Researcher: The target is a thioesterase superfamily protein from Desulfatibacillum.

Target sequence: MTDWKRVLDSLLEDSPDEPLITSRAHDTLGLPKLKKWSEGMVYAEWTFDERMGNSRGEVYGGFYAALGDTLSALAAMTVLKPDEIVKTTDLRVSYFRPMKEGVVHATAVVINRSRTTVHVEVDFKNSAGKLLAKAYATHQAVKPVQV

Starting binder: HPSPPALYEGMTPEQKEASRLLRRILRRLNRILRDGPRPEHPPLFRRARRAAERIMARARRRDPDDPANQRLIALIERVLAAVDLAEIQLRAQQ

A model of the two together, with the target as the first chain:
Amino acid sequence: MTDWKRVLDSLLEDSPDEPLITSRAHDTLGLPKLKKWSEGMVYAEWTFDERMGNSRGEVYGGFYAALGDTLSALAAMTVLKPDEIVKTTDLRVSYFRPMKEGVVHATAVVINRSRTTVHVEVDFKNSAGKLLAKAYATHQAVKPVQV
Amino acid sequence: HPSPPALYEGMTPEQKEASRLLRRILRRLNRILRDGPRPEHPPLFRRARRAAERIMARARRRDPDDPANQRLIALIERVLAAVDLAEIQLRAQQ
């Protein structure tokens, strides 16, 4: 049985001693912590890091996929039952606008939850509110085998 | 980064001992979260949870307005969240 509110609160950026939300891959990619969350929504900000720049000095498209994968799973967690876990089954990213500097504002919103499926959209915007990229994710809400 | 005096400011000896134990547990759980939990870890998760819950029960009987007690409760909540995250990651591997 999982207290999802407690888990999500532990992933907020308000403590320097908080564990990273994830794994070595997330640490390696420099994925941000959450700034806030609510039922059906998580929000994070990422300041451009040249290590995630492509050959033109723009945000690497694969970074949006990595950030979208993480944030969409966290958004799905906001609508899970205590006996459920989430597994990502699909991720699609569309790219609309380059960014060479500044802050990416990422908002993941649960747009639908059926019995076993959670659908999440993630908007990536610059500080002027222009859409940089958009991710669509599908997650399965599954009940793990009792051990 | 917090120094030892700042971490334990206003704590009784009992609260300091509990805080040290919880932080040791949390450091171990953080390493497990980074490296990936293994099938041998559930006994550790159960022990960590039981220890955190026992300390929480004591903390809830203390003065709710004591700032040191509030910080201890917040630390207990982080340990419990870390256990839950580690168990989630292990189940996701199966």

Modeller: Every structure and binding effect we discuss is computed, and none has been measured.

Researcher: What does Arg34Leu do in the binder's second helix?

Modeller: It ranks about level with the starting design, which remains the incumbent. Arg34 makes a backbone hydrogen bond to target Arg24. Leucine instead rests against target Ile21 and Arg24, and binder Leu33 also reaches Ile21, but the added nonpolar contact brings no net advantage.

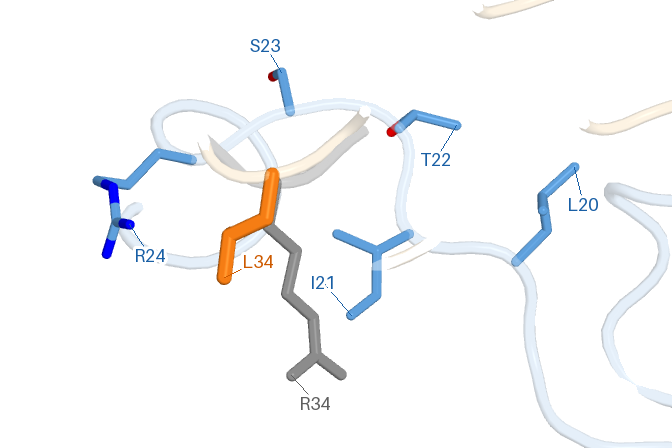
Arg34Leu beside target Ile21 and Arg24, with the old side chain gray, the new one orange and target residues blue. Here and below, any dashes link polar atoms that lie close in one sampled model; a bond that most other predictions lack is treated as absent in the text.

Researcher: And Asn30Gln + Glu77Asn, in the second and fourth helices?

Modeller: That is a predicted gain, and the pair becomes the incumbent. Asn30 only grazes target Pro19, whereas the longer glutamine lies against target Leu20. Asn77 keeps glutamate's contact with target Arg6 but gives up the salt bridge. Better reach at position 30 could explain the gain, though this variant cannot separate the edits.

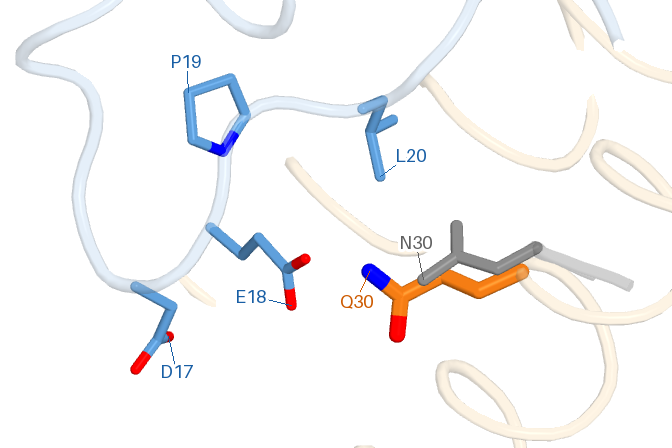
Asn30Gln near target Pro19 and Leu20.

Researcher: How does Asp84Glu fare in the fourth helix?

Modeller: It ranks worse, so Asp84 stays. Both acids touch target Thr2 and form a salt bridge with target Arg6. Glutamate adds contact with the target's Val7 and a hydrogen bond to its Asp3 backbone, while binder Arg78 loses a bond to the target's Pro16 backbone. The extra length may shift the helix unfavorably.

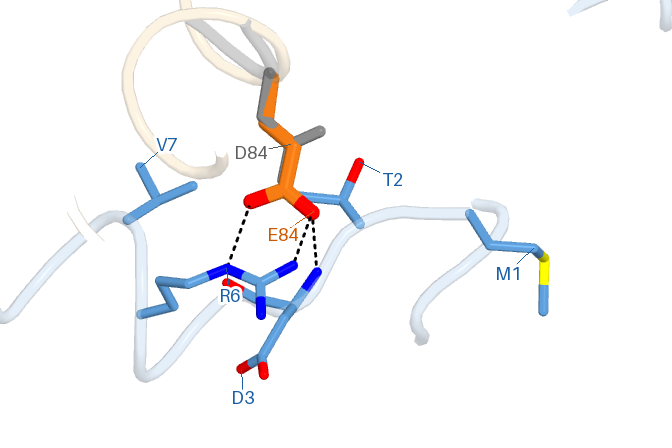
Asp84Glu among target Thr2, Asp3, Arg6 and Val7.

Researcher: What about Ala82Ser, in the same helix?

Modeller: A predicted loss. Alanine's methyl group sits against target Leu20, which serine hardly reaches. A hydroxyl is probably a poor partner for that hydrophobic side chain, so alanine is kept.

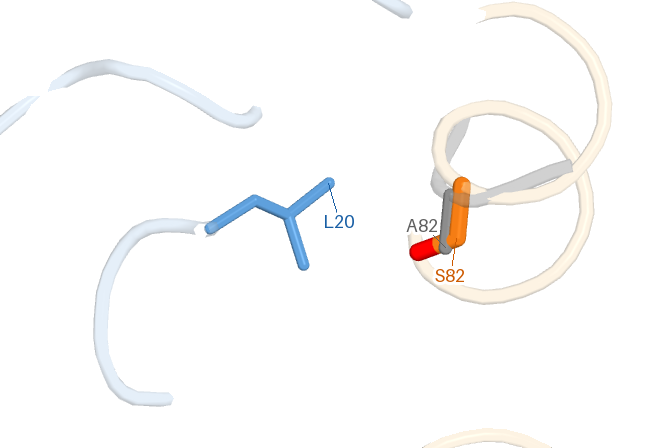
Ala82Ser next to target Leu20.

Researcher: Suppose position 77 changes again, with Asn77Ser.

Modeller: Serine is inferior by the score, and Asn77 remains. Either residue touches target Arg6. Next door, binder Arg78 trades its bond to the target's Pro16 backbone for one to the Ser10 backbone and a salt bridge with Asp17. Those contacts offer no clear reason for the loss.

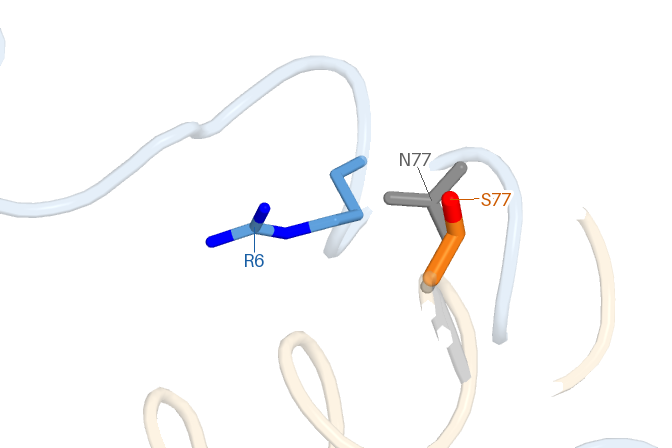
Asn77Ser beside target Arg6.

Researcher: What comes of Ala81Gln + Ile88Met + Arg91Tyr, all along the fourth helix?

Modeller: The variant ranks far lower and is set aside. In the incumbent, Ala81 meets target Arg6, Ile88 meets target Thr2 and Trp4, and Arg91 meets target Pro144 and Gln146. The variant has no reliable docked position, so I cannot describe new contacts or single out one edit.

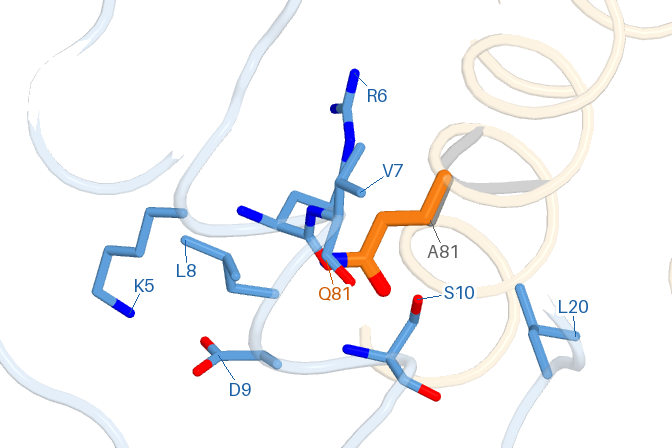
Ala81Gln near target Arg6, Val7 and Ser10, with the variant overlaid on the earlier design's pose.

Researcher: And Arg91Ser alone?

Modeller: It ranks worse, leaving Arg91 in place. Arginine extends from the end of the helix to target Pro144 and Gln146, while serine merely brushes target Ile85, Pro144 and Val145. It seems too short to cover the target's C-terminal stretch.

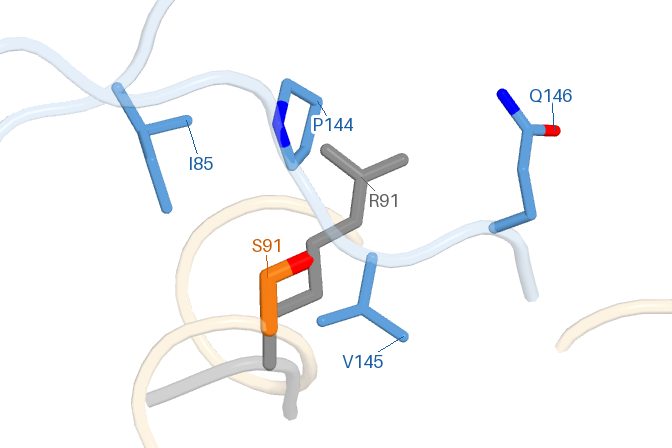
Arg91Ser near target Ile85, Pro144, Val145 and Gln146.

Researcher: How about Leu7Phe + Gln30Asn, in the first and second helices?

Modeller: Together they give a predicted loss, and neither is kept. Phenylalanine, like leucine, only skims target Asp17. Asn30 retains contact with target Leu20 and adds a hydrogen bond to the target's Pro19 backbone, and binder His1 gains contact with that proline. These additions don't explain the decline, and either edit could be responsible.

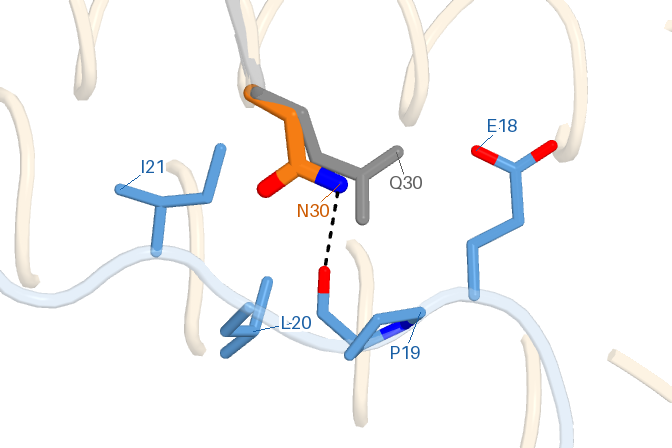
Gln30Asn alongside target Pro19, Leu20 and Ile21.

Researcher: What happens with Pro2Leu + Pro4Leu + Arg34Leu?

Modeller: This variant ranks higher, and all three edits enter the incumbent. In the binder's opening loop, Pro2 has no lasting contact, but Leu2 lies against target Pro16 and forms a backbone-to-backbone hydrogen bond with it. Unlike proline, leucine has a backbone NH to donate. Position 4, in the first helix, stays off the target. Leu34 keeps contact with target Ile21 and rests against target Arg24, where arginine made a backbone bond.

Elsewhere, binder Arg78 moves a backbone bond from target Pro16 to Ser10, and Gln30 leaves target Leu20. Arg34Leu alone was neutral earlier, which points toward the proline replacements without isolating either.

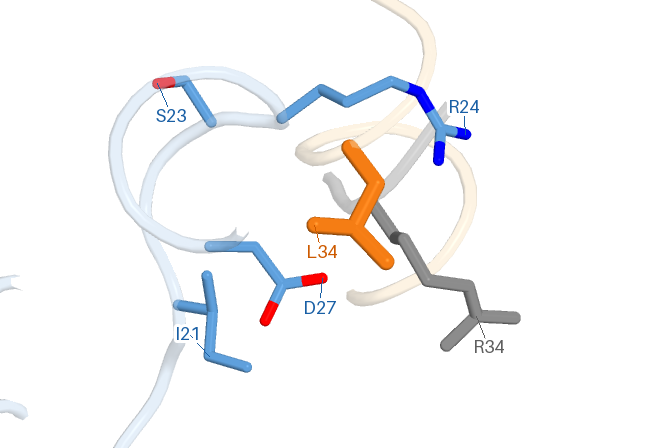
Arg34Leu near target Ile21, Ser23, Arg24 and Asp27.

Researcher: What does Gln30Asn do by itself on this incumbent?

Modeller: It is a large predicted loss, so Gln30 stays. Glutamine now lies against target Ile21 and hydrogen bonds to its backbone. Asparagine keeps that bond, adds one to the target's Pro19 backbone and shifts its packing to Leu20. Meanwhile binder Leu2 and Asp84 lose their bonds to the backbones of target Pro16 and Asp3, and Arg78 moves from target Leu20 to Pro19. I infer that the shorter amide draws the loop into an arrangement that suits the rest of the interface less well.

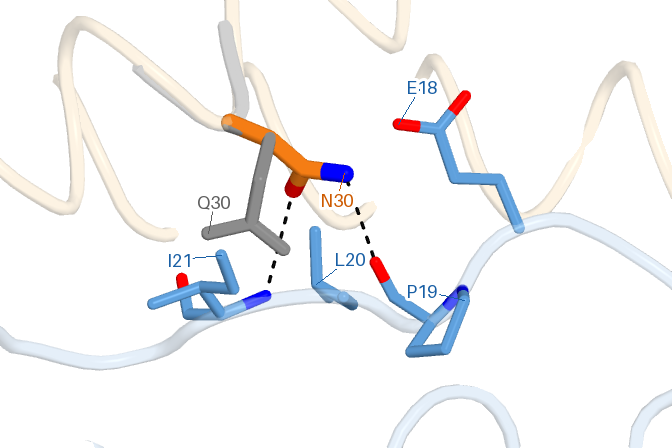
Gln30Asn against the target loop from Glu18 to Ile21.

Researcher: And Asn77Arg + Arg91His?

Modeller: The ranking is essentially unchanged, and the incumbent stands. Arg77 still touches target Arg6 and adds a salt bridge with target Asp9. His91 keeps contact with target Pro144, reaches Val145 and hydrogen bonds to that valine's backbone. Lost contacts may offset this: binder Arg78 leaves target Leu20, and Asp84 loses its bond to target Asp3.

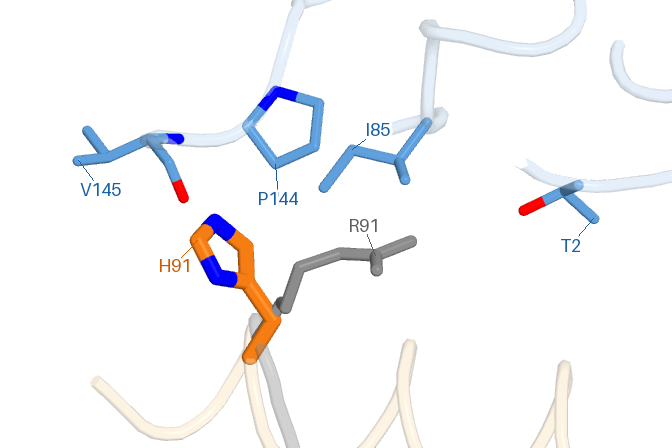
Arg91His beside target Pro144 and Val145.

Researcher: What is the effect of Leu44Phe in the third helix?

Modeller: It ranks about the same and isn't adopted. Neither side chain makes sustained contact with the target, so the ring has nothing there to grip. Binder Asp84 again loses its bond to target Asp3, with no evident cost.

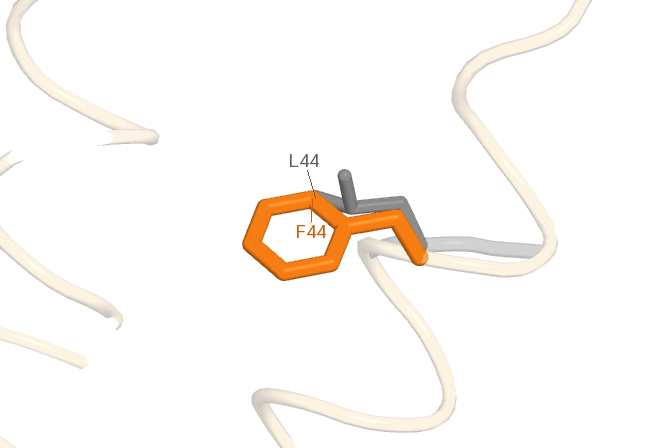
Leu44Phe, with no target residue close enough to be drawn.

Researcher: How does Arg49Ile + Arg78Asn + Leu85Tyr compare?

Modeller: It is far inferior by the score, and the incumbent holds. Ile49, in the third helix, removes a positive charge near target Arg6 but makes no contact itself. Tyr85 keeps leucine's contacts with target Val7 and Thr22 and adds Leu11 and Leu20, while binder Ala81 loses target Val7.

Arg78 hydrogen bonds to the target's Ser15 and its Ser10 and Glu18 backbones, and lies against its Asp17 and Leu20. Asparagine only grazes that region. Losing this network is a plausible cause, although the bulky tyrosine or Ile49 could contribute.

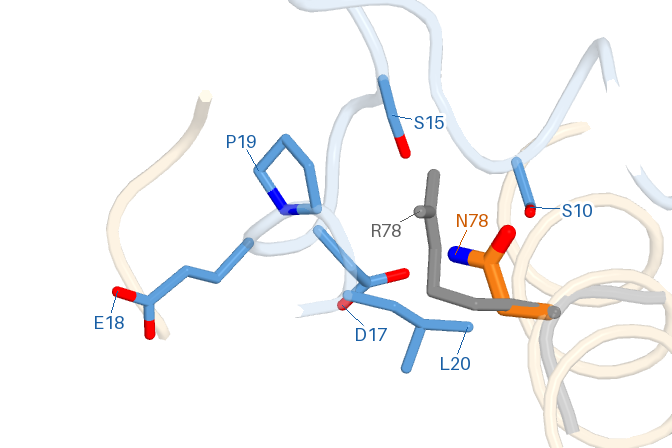
Arg78Asn facing target Ser10, Ser15, Asp17, Glu18 and Leu20.

Researcher: What about His1Val, at the binder's tip?

Modeller: The rank holds steady, so His1 is retained. Histidine bonds to the target's Asp17 backbone and touches its Glu18 and Pro19. Valine makes a backbone bond with target Ser15 and touches Asp17 and Glu18. One way of holding this loop appears to substitute for the other.

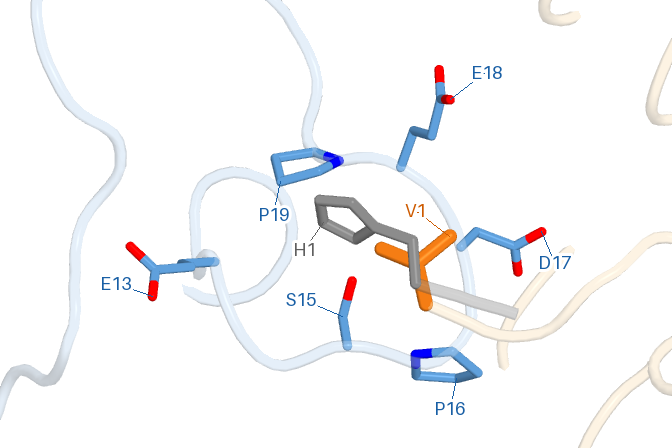
His1Val along the target loop from Ser15 to Pro19.

Researcher: And Ala6Glu in the binder's first helix?

Modeller: It ranks better and joins the incumbent. Neither residue has a persistent target contact, so the interface doesn't account for the gain. An effect on the binder's own helix or overall charge is possible, but that is conjecture.

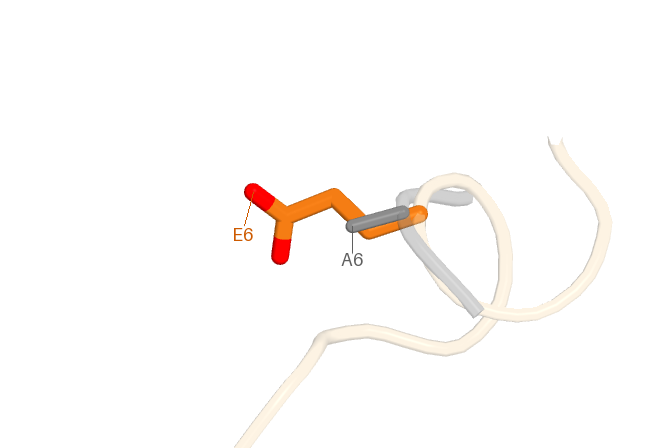
Ala6Glu, with no target residue within drawing range.

Researcher: What does Ile88Ala do in the fourth helix?

Modeller: It yields a predicted gain and is carried forward. Isoleucine presses against target Thr2, Trp4 and Ile85, all of which alanine touches only lightly. However, binder His1, Arg78 and Leu85 gain contacts with target Pro19, Ser10 and Thr22, respectively, and binder Arg31 no longer sits near the like charge of target Arg24. Removing bulk may let the whole binder settle more comfortably.

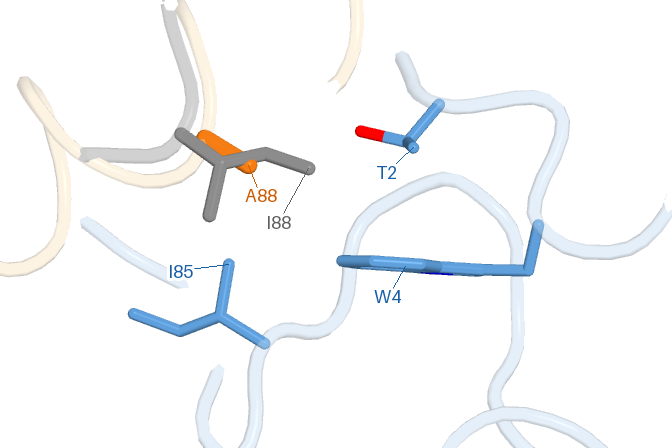
Ile88Ala near target Thr2, Trp4 and Ile85.

Researcher: How does Arg78Ile turn out?

Modeller: It ranks far worse, so Arg78 stays. Arginine ties together target Ser10, Ser15 and Glu18 through hydrogen bonds while lying against Asp17 and Leu20. With isoleucine, the prediction finds no trustworthy binding arrangement. A short, branched hydrocarbon cannot supply those bonds, which suggests that length and hydrogen bond donors matter here. That also fits the earlier variant containing Asn78.

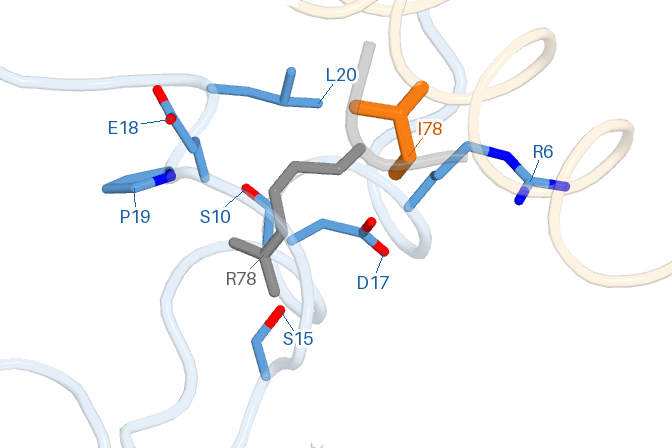
Arg78Ile near target Ser10 and the loop from Ser15 to Leu20.

Researcher: And Ala81Gln on its own?

Modeller: That is a large predicted loss, and alanine is kept. Ala81 nestles against target Arg6 and Val7, whereas the glutamine variant cannot be placed with confidence. There is probably too little room for a long side chain. This edit could be enough to explain the earlier loss with Met88 and Tyr91, though it doesn't clear those two.

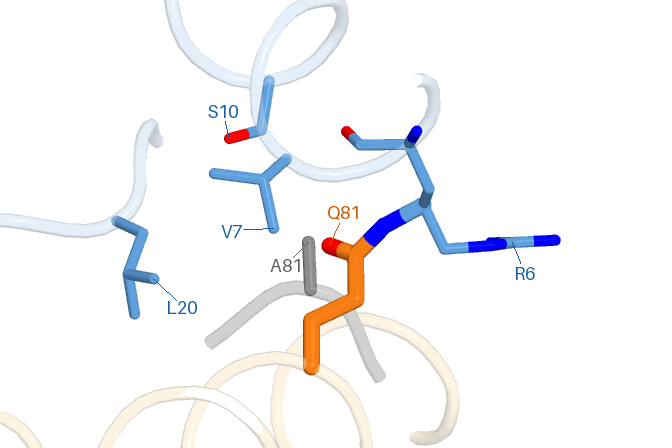
Ala81Gln among target Arg6, Val7, Ser10 and Leu20.

Researcher: Which design is best overall?

Modeller: The one carrying Pro2Leu + Pro4Leu + Ala6Glu + Asn30Gln + Arg34Leu + Glu77Asn + Ile88Ala. It ranks far higher than the start, and its interface is predicted with confidence.

Final binder: HLSLPELYEGMTPEQKEASRLLRRILRRLQRILLDGPRPEHPPLFRRARRAAERIMARARRRDPDDPANQRLIALINRVLAAVDLAEAQLRAQQ

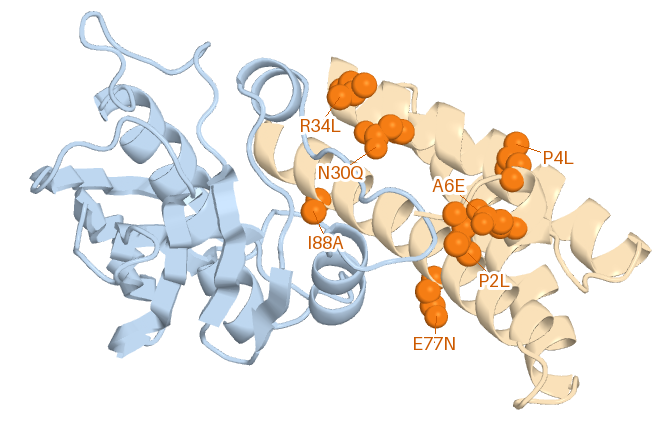
The whole final complex, with the target pale blue, the binder pale orange and side chains that differ from the start shown as orange spheres.

Researcher: So what does this target want from a binder?

Modeller: The predictions favor a close fit to its N-terminal helix and the following loop, mainly through the binder's fourth helix. That means arginine at 78 to hydrogen bond with the loop, and alanines at 81 and 82 against target Arg6, Val7 and Leu20. Aspartate is preferred to glutamate at 84 for pairing with target Arg6, asparagine to serine at 77, and alanine to isoleucine at 88. Position 91 seems to need enough size to reach target Pro144.

Outside that helix, they favor glutamine at 30 against target Ile21. Leucines at 2 and 34 meet target Pro16 and Arg24, though their benefit appears only in combination with Leu4, and Glu6 helps without a direct contact.

The predictions argue against bulk at 81, a hydroxyl at 82, serine at 91 and shorter side chains at 30 or 78. They also give little reason to add contacts for their own sake, since several variants gain hydrogen bonds and still rank lower.